The target is an N-acetylmuramoyl-L-alanine amidase from Syntrophales, possibly a single domain of the enzyme.

Target sequence: MFPSWQKCTVVFFWVLTLCFAGTAGYAQTARHVVVIDAAHGGDDAGVLGVDGAAEKDVTLAVALALQKELSTGGGLEVLLTRNTDRTLSLEERKKFIQKASPALVLSLHANAGFGKIATGFELYYPGFAKARAANKAAPAAGTPDNRHLNDTVKLARLVQKNLDSLFPRQGRGLREAGIPLAEGLAAPVLVMEMGFLTNADGKKKLTSGKTQAEIAAALAKSIRGFF

Starting nanobody, numbered sequentially along the chain: QVQLQESGGGLVQAGGSLRLSCAASGSISSNDVMGWYRQAPGKQREFVAISTDVGTLYAGSVKGRFTISRDNAKNTVYLQMNSLEPEDTAVYYCNVRKNFQSYWGQGTQVTVSA

A model of the two together, with the target as the first chain:
Amino acid sequence: MFPSWQKCTVVFFWVLTLCFAGTAGYAQTARHVVVIDAAHGGDDAGVLGVDGAAEKDVTLAVALALQKELSTGGGLEVLLTRNTDRTLSLEERKKFIQKASPALVLSLHANAGFGKIATGFELYYPGFAKARAANKAAPAAGTPDNRHLNDTVKLARLVQKNLDSLFPRQGRGLREAGIPLAEGLAAPVLVMEMGFLTNADGKKKLTSGKTQAEIAAALAKSIRGFF
Amino acid sequence: QVQLQESGGGLVQAGGSLRLSCAASGSISSNDVMGWYRQAPGKQREFVAISTDVGTLYAGSVKGRFTISRDNAKNTVYLQMNSLEPEDTAVYYCNVRKNFQSYWGQGTQVTVSA
């Protein structure tokens, strides 16, 4: 009935494979690895909101949505530190990232805080202030610590821009912090606090599937613009 | 890093009180979030109370029966548990959130008999 159909399909696939062999060589050599770190998980719920909304569930939901957004188009391999609700130590996350050798790492968090100012998103880059002071000149390309800082700041500016479009006047800035995940890693690491789970409005937004998808889309645009 | 040691658990009759303590070693600042969680057998660990530099938050199930407090000079957080109910039976864990990481104690058993 369709034995010739199967043969034609195989031949057609072979011709397309040959046509893509020349272009696939360029695409494969340009592939970039991105790690998305869904913070907490399993026994570590992270921050809990007033109704028991858990940071671990929000970070996982946004990470999965972000991986889906980035699965379209080419040039990226997107790896998650976890894709299920499971316990994952800091050391296990670091080993995963080291093995992946990514071009960048985005670590997703949600914050705790109260009062009028406990709203909005925050971005953090690792505390390289001592290393920057030791490097008196502007950061040189190819210097490992300076290159990672430059790449982290580049990603942060894109994220800030695209999240400011999504959440006008909700950006709380880009800040230096101690980031244990980044210690001893040869990769740029950006931490995002997506909002405050201990704030009723923040909790409502962060637990909304629509808002999670909108954050993921903005982050995907930022990551694509980085490359 | 941060190490946490809970104490003050035990057996108490319903309606009774206990005070849990959690001593932290390592560097803890007033900006770090300290809190209490609990885990009953066969259940996931759940939120009880947190203390931040600007306030406290409680799980609805402990509705003014529990009070979290902190002594920054002693690097210690407390949980005063009043009007205890059998449903409060769990292992109680101290938690510190510092620099985007969670640090957990080993837990202290609280058992509330009918």

All structures here, and all verdicts on whether binding improves, weakens or holds, are computed rather than measured.

## Candidate 1: T52N

The binder's T52, in CDR2, only grazes target F114. With asparagine there, predicted affinity rises, and the candidate becomes the parent sequence. N52 rests against F114, as does binder V33, while binder V54 lets go of it. The slightly longer side chain probably reaches the aromatic ring more easily.

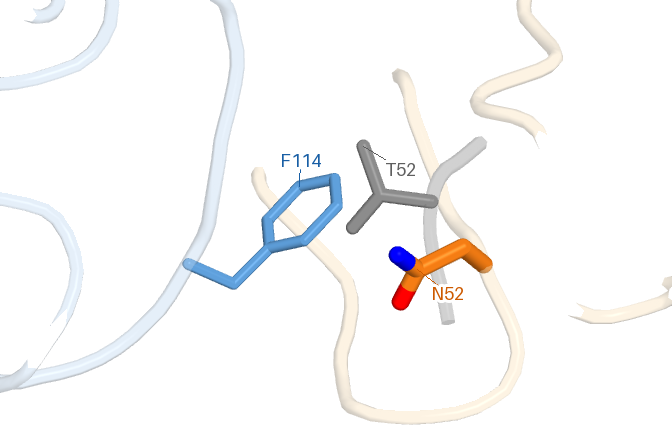
T52N beside target F114, with the old side chain in gray, the new one in orange and target residues in blue. Dashes in these pictures mark polar contacts in a single prediction; only those that persist from model to model count as bonds in the text.

## Candidate 2: D53G and R97K

In CDR2, D53 has no stable contact. In CDR3, R97 forms salt bridges with target E55 and E193, hydrogen-bonds to N111 and the A110 backbone, and touches V47. The candidate comes out behind in the prediction and is dropped. G53 also makes no stable contact, and K97 keeps E55, A110 and V47 but loses E193 and N111. Lysine's compact charged tip may bridge fewer partners in this pose, though glycine's effect cannot be separated.

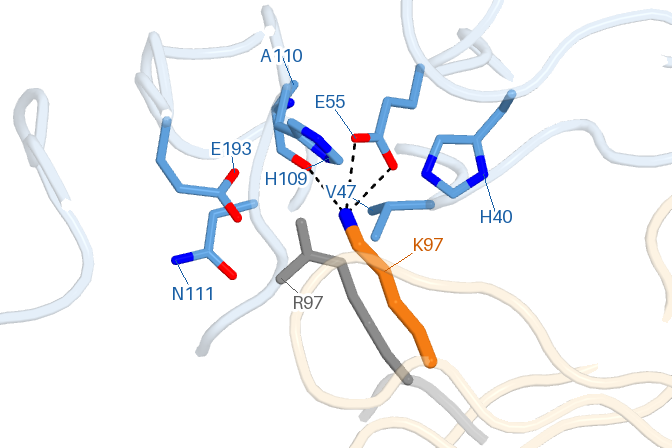
R97K among target E55, A110, N111 and E193.

## Candidate 3: V33Q and L57M

V33 in CDR1 and L57 in CDR2 both lean on target F114, and L57 also meets target T198. Predicted affinity falls, so the parent stays. The binder repositions: Q33 just brushes target A112, M57 keeps F114 without T198, and binder R97 loses its hydrogen bond to target N111. Contacts gained elsewhere apparently fail to compensate.

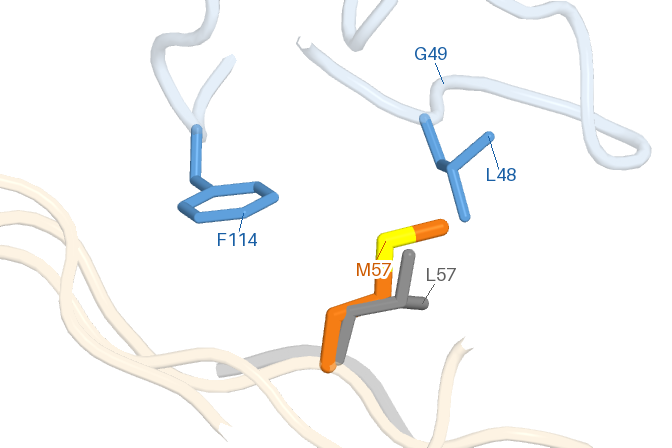
L57M near target L48, G49 and F114, with the old binder overlaid on the new pose.

## Candidate 4: N52Q, T56L and F100I

In CDR2, N52 rests on target F114 and T56 grazes it. F100, in CDR3, fills a pocket of target Y124, A177, I179, V191 and E193. This combination falls far behind in the prediction and is discarded. No reliable binding pose emerges. Isoleucine may fill the largely hydrophobic pocket less well than a flat ring, but any of the three substitutions could contribute.

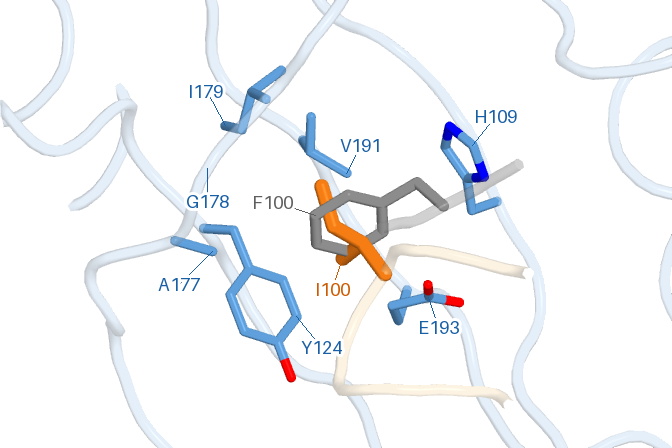
F100I with target Y124, A177, I179, V191 and E193.

## Candidate 5: S30D, V33Q and R97K

In CDR1, S30 has no lasting contact and V33 touches target F114, while R97 in CDR3 bridges target E55 and E193. The candidate comes out ahead in the prediction, and all three substitutions enter the parent sequence.

The binder settles into a different position. Q33 hydrogen-bonds to the backbone of target G46 and L48, K97 keeps E55 while lying along target H40, G46 and V47, and framework R45 gains a salt bridge to target D43. D30 remains free. V33Q and R97K each appeared in a losing candidate, so their value probably depends on their companions and the resulting pose.

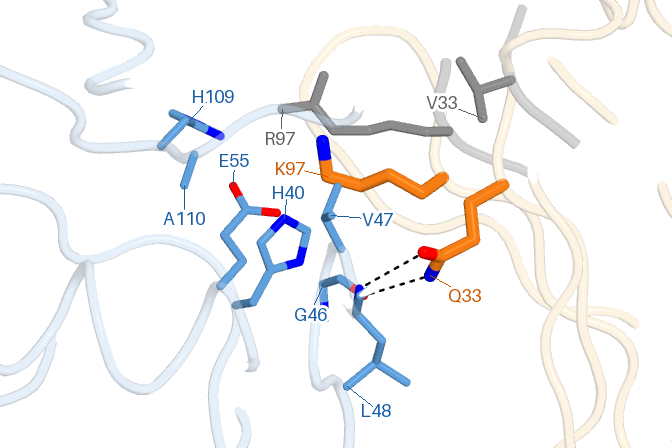
R97K and V33Q with target H40, G46, V47, L48 and E55.

## Candidate 6: D32S

D32, in CDR1, has no consistent partner on the target. Predicted affinity rises with serine, which is carried forward. S32 has no partner either, though binder D53 now touches target G113. The contacts explain little, but removing a negative charge may let the loops settle more comfortably.

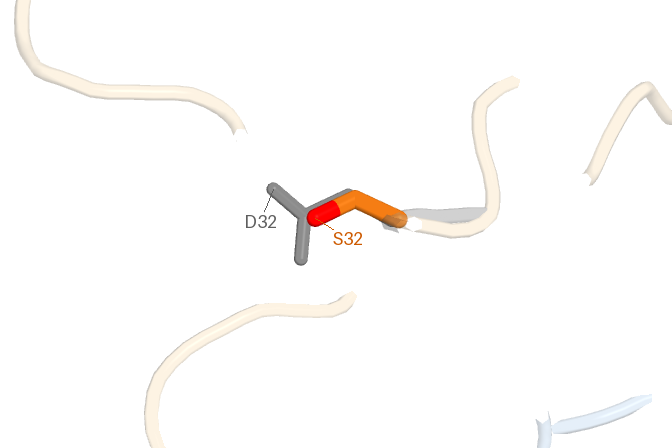
D32S, with no target residue close enough to draw.

## Candidate 7: Q33F and K97Y

The binder's Q33 hydrogen-bonds to the backbone of target G46 and L48, and its K97 pairs with target E55. Predicted affinity falls sharply, leaving the parent in place. In an altered pose, F33 meets target A112 and F114, and Y97 hydrogen-bonds to target H109. Q33's backbone bonds are gone, as are the salt bridges from K97 and framework R45. Aromatic contact seems a poor exchange for these polar links.

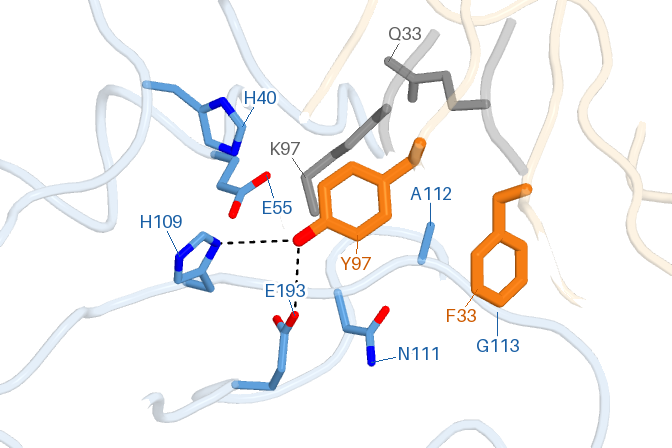
K97Y and Q33F near target H40, E55, H109 and A112.

## Candidate 8: I50L, D53A and Q101I

In CDR2, I50 touches target L48, and D53 hydrogen-bonds to the backbone of target F114 and G115. Q101, in CDR3, lies against target L90 and P180. The prediction puts this candidate far behind, and it is set aside. L50 keeps L48, A53 touches the F114 loop without hydrogen-bonding, and I101 retains only P180. Binder N99 also loses P180. Several losses may add up, with no single cause isolated.

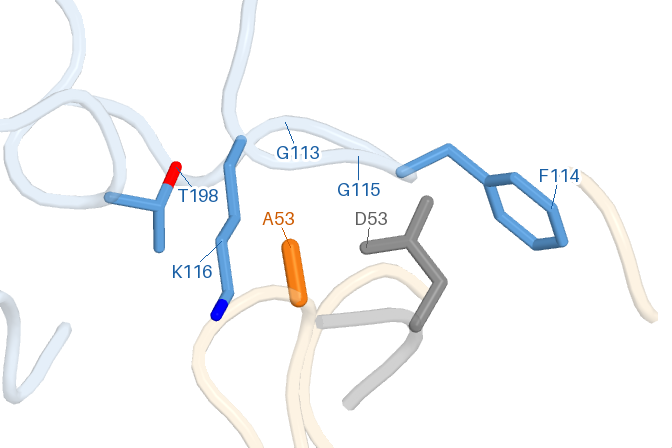
D53A beside target G113, F114, G115 and T198.

## Candidate 9: N31I

N31, in CDR1, makes only glancing contact with target F114. Isoleucine brings a large fall in predicted affinity, and the parent is unchanged. I31 finds no stable partner, and binder D53 loses its hydrogen bond to the F114 backbone. The harm may be indirect, arising from how isoleucine sits with this parent's CDR2.

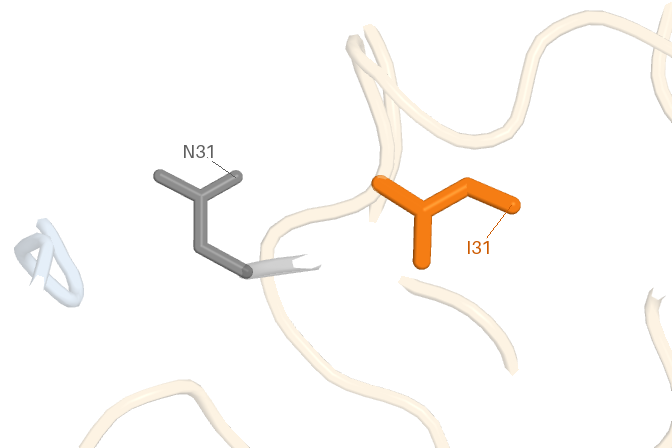
N31I, with the old binder overlaid on the new pose and no target residue close enough to draw.

## Candidate 10: I50F, F100Y and S102T

I50 in CDR2 touches target L48. In CDR3, F100 occupies the pocket at target Y124, and S102 hydrogen-bonds to target H40 and D44. The candidate comes out far behind in the prediction and is not kept. F50 still meets L48, and Y100 adds hydrogen bonds to target H109, G178 and E193. However, the binder moves, T102 loses serine's bonds, and binder N99 leaves target P180. The added bulk may unsettle the fit.

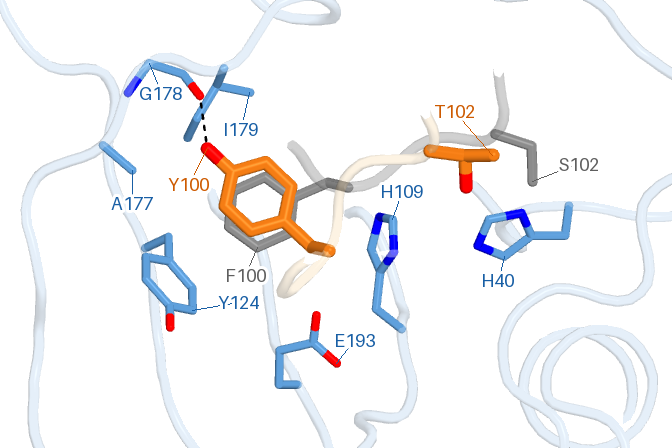
F100Y and S102T with target H40, H109, Y124, G178 and E193.

## Candidate 11: N31R, I50D and K97T

The binder's N31 brushes target F114, I50 sits against target L48, and K97 forms the salt bridge to target E55. Predicted affinity falls steeply, so the parent stands. The complex cannot be modelled with confidence. Placing a charge beside leucine and removing the partner of E55 are both plausible causes.

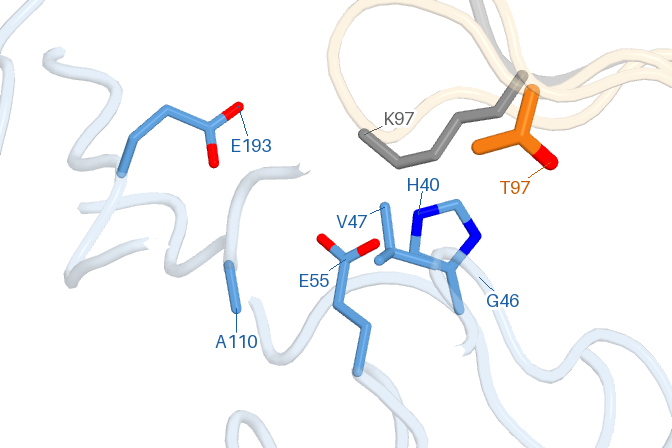
K97T near target H40, V47 and E55, with the variant overlaid on the earlier design's pose.

## Candidate 12: N31I and D53G

N31 in CDR1 grazes target F114, while D53 in CDR2 hydrogen-bonds to the backbone of target F114 and G115. This pair comes out ahead in the prediction and becomes the parent sequence.

I31 still only grazes F114, but G53 makes a main-chain hydrogen bond with target G113. Binder D30 and S32 now reach F114, and S32 bonds to the backbone of target A112. N31I alone lost heavily on the same parent, so D53G makes the difference in this context. Lacking a side chain, glycine probably lets both loops approach more closely.

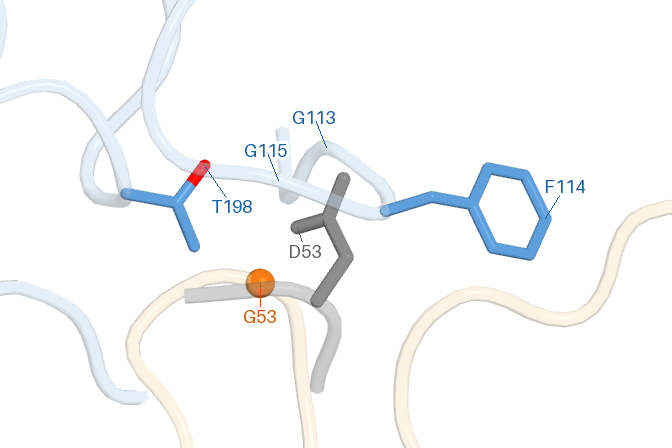
D53G beside target G113, F114 and G115, with the old binder overlaid on the new pose.

## Candidate 13: S32P and Q101W

S32 in CDR1 touches target A112 and F114 and bonds to the A112 backbone, and Q101 in CDR3 touches target P180. Predicted affinity is essentially unchanged, and the parent is retained. W101 spreads across target L90, R93, H109, P180 and L181, but P32 lacks serine's hydrogen bond and binder D30 loses F114. Gains and losses may cancel.

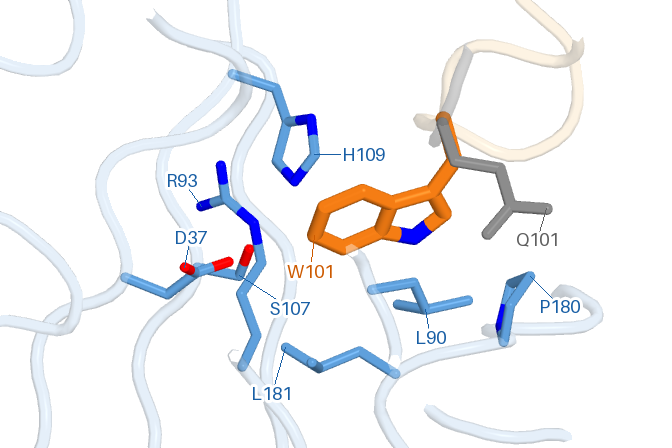
Q101W among target L90, R93, H109, P180 and L181.

## Candidate 14: D30S and F100Y

D30 in CDR1 rests against target F114, and F100 in CDR3 fills the pocket at target Y124. Predicted affinity falls a long way, and neither substitution is adopted. S30 hardly reaches F114. Y100 again adds hydrogen bonds, yet binder N99 again loses target P180, and binder S102 loses target D44. The recurrence suggests that tyrosine's hydroxyl disturbs CDR3, although it is never tested alone.

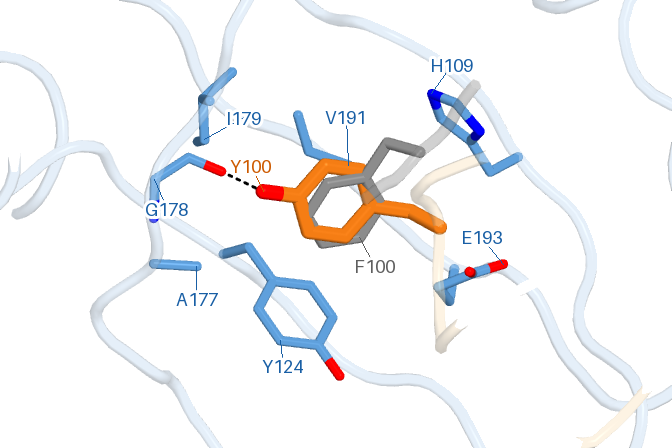
F100Y with target H109, Y124, G178, I179 and E193.

## Candidate 15: Q33L and G53D

The binder's Q33 bonds to the backbone of target G46 and L48, and its G53 to that of target G113. The candidate lands far behind in the prediction and is dropped. The binder shifts, L33 moves to target A112 and F114, and D53 has no stable contact. Binder D30 and S32 also lose their hold on that loop. Leucine cannot replace glutamine's hydrogen bonds, and aspartate may obstruct the close approach.

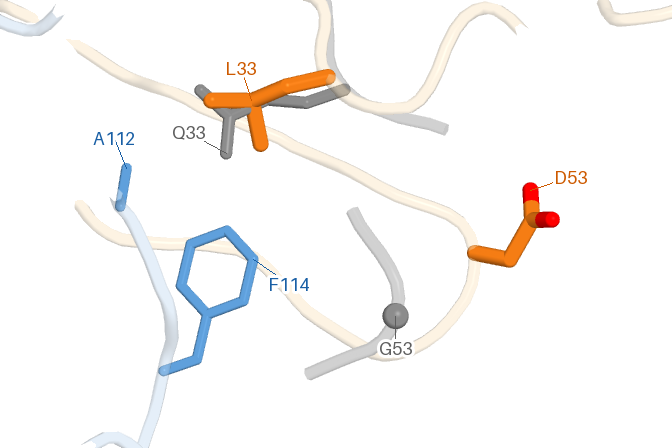
Q33L and G53D near target A112 and F114, with the old binder overlaid on the new pose.

## Candidate 16: D30L, G53Q and N99S

The binder's D30 touches target F114, G53 bonds to target G113, and N99 in CDR3 meets target P180. A large fall in predicted affinity leaves the parent in place. L30 loses contact, S99 only skims P180, and Q53 touches F114 without the main-chain bond. Binder S32 also loses A112's backbone and F114, which fits the idea that a side chain at 53 holds CDR1 away.

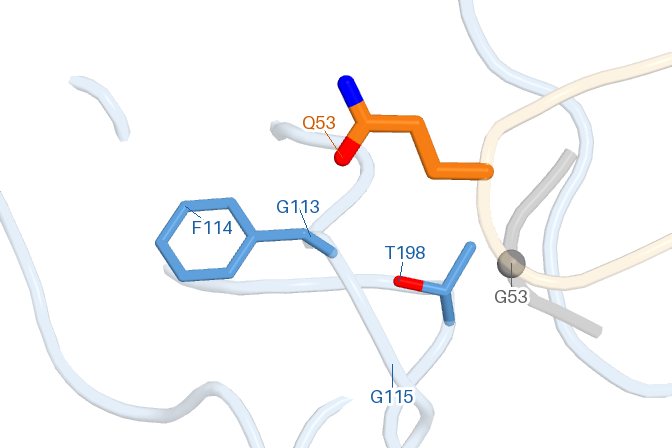
G53Q beside target G113, F114, G115 and T198.

## Candidate 17: S32D, K97R and S102A

The binder's S32 bonds to the backbone of target A112, K97 pairs with target E55, and S102 hydrogen-bonds to target D44. These substitutions come out far behind in the prediction and are not carried forward. D32 loses contact, R97 pairs with target E193 instead of E55, and A102 has no hydroxyl for D44. Binder G53 loses its bond too. Arginine served in the earlier pose but may suit this one less, though all three changes break polar links.

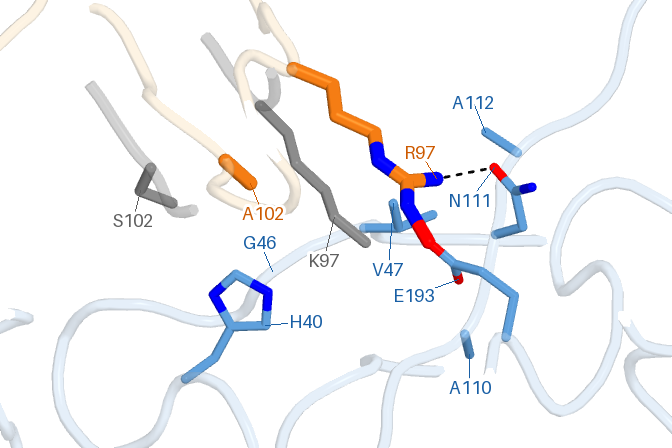
K97R and S102A near target H40, V47, A110 and E193.

## What the target wants from a binder

The best design overall is candidate 12, which carries S30D, N31I, D32S, V33Q, T52N, D53G and R97K. It is modelled with a confident interface and comes out far ahead of the start in the prediction.

Final sequence: QVQLQESGGGLVQAGGSLRLSCAASGSISDISQMGWYRQAPGKQREFVAISNGVGTLYAGSVKGRFTISRDNAKNTVYLQMNSLEPEDTAVYYCNVKKNFQSYWGQGTQVTVSA

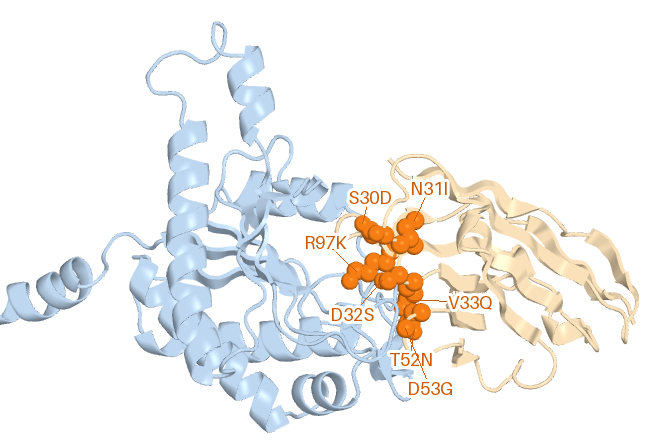
The final complex, with the target in pale blue, the binder in pale orange and side chains that differ from the start as orange spheres.

In CDR3, the predictions favor phenylalanine at 100 for the pocket of target Y124, A177, I179, V191 and E193. They also favor a positive charge at 97 facing target E55, lysine in the final pose, and serine at 102 for target D44. Binder N99 and Q101 cover target P180, and 101 appears to have room for a larger residue.

Along target G46 to L48, the favored binder offers amides at 33 and 52 to bond with the backbone, and hydrophobic F47, I50 and L57 around the L48 side chain. Framework R45 supplies a salt bridge to target D43. Against the target loop from A112 to F114, small residues do best, with serine at 32 and glycine at 53, while binder D30 rests on F114.

The predictions disfavor candidates that remove the charge at 97, replace Q33 with a hydrophobic residue, exchange F100 for isoleucine or tyrosine, put aspartate at 32, or restore a side chain at 53 in the final pose. Most of these changes were tested in combination, so they are tendencies, and the same substitution can fare differently beside different neighbors.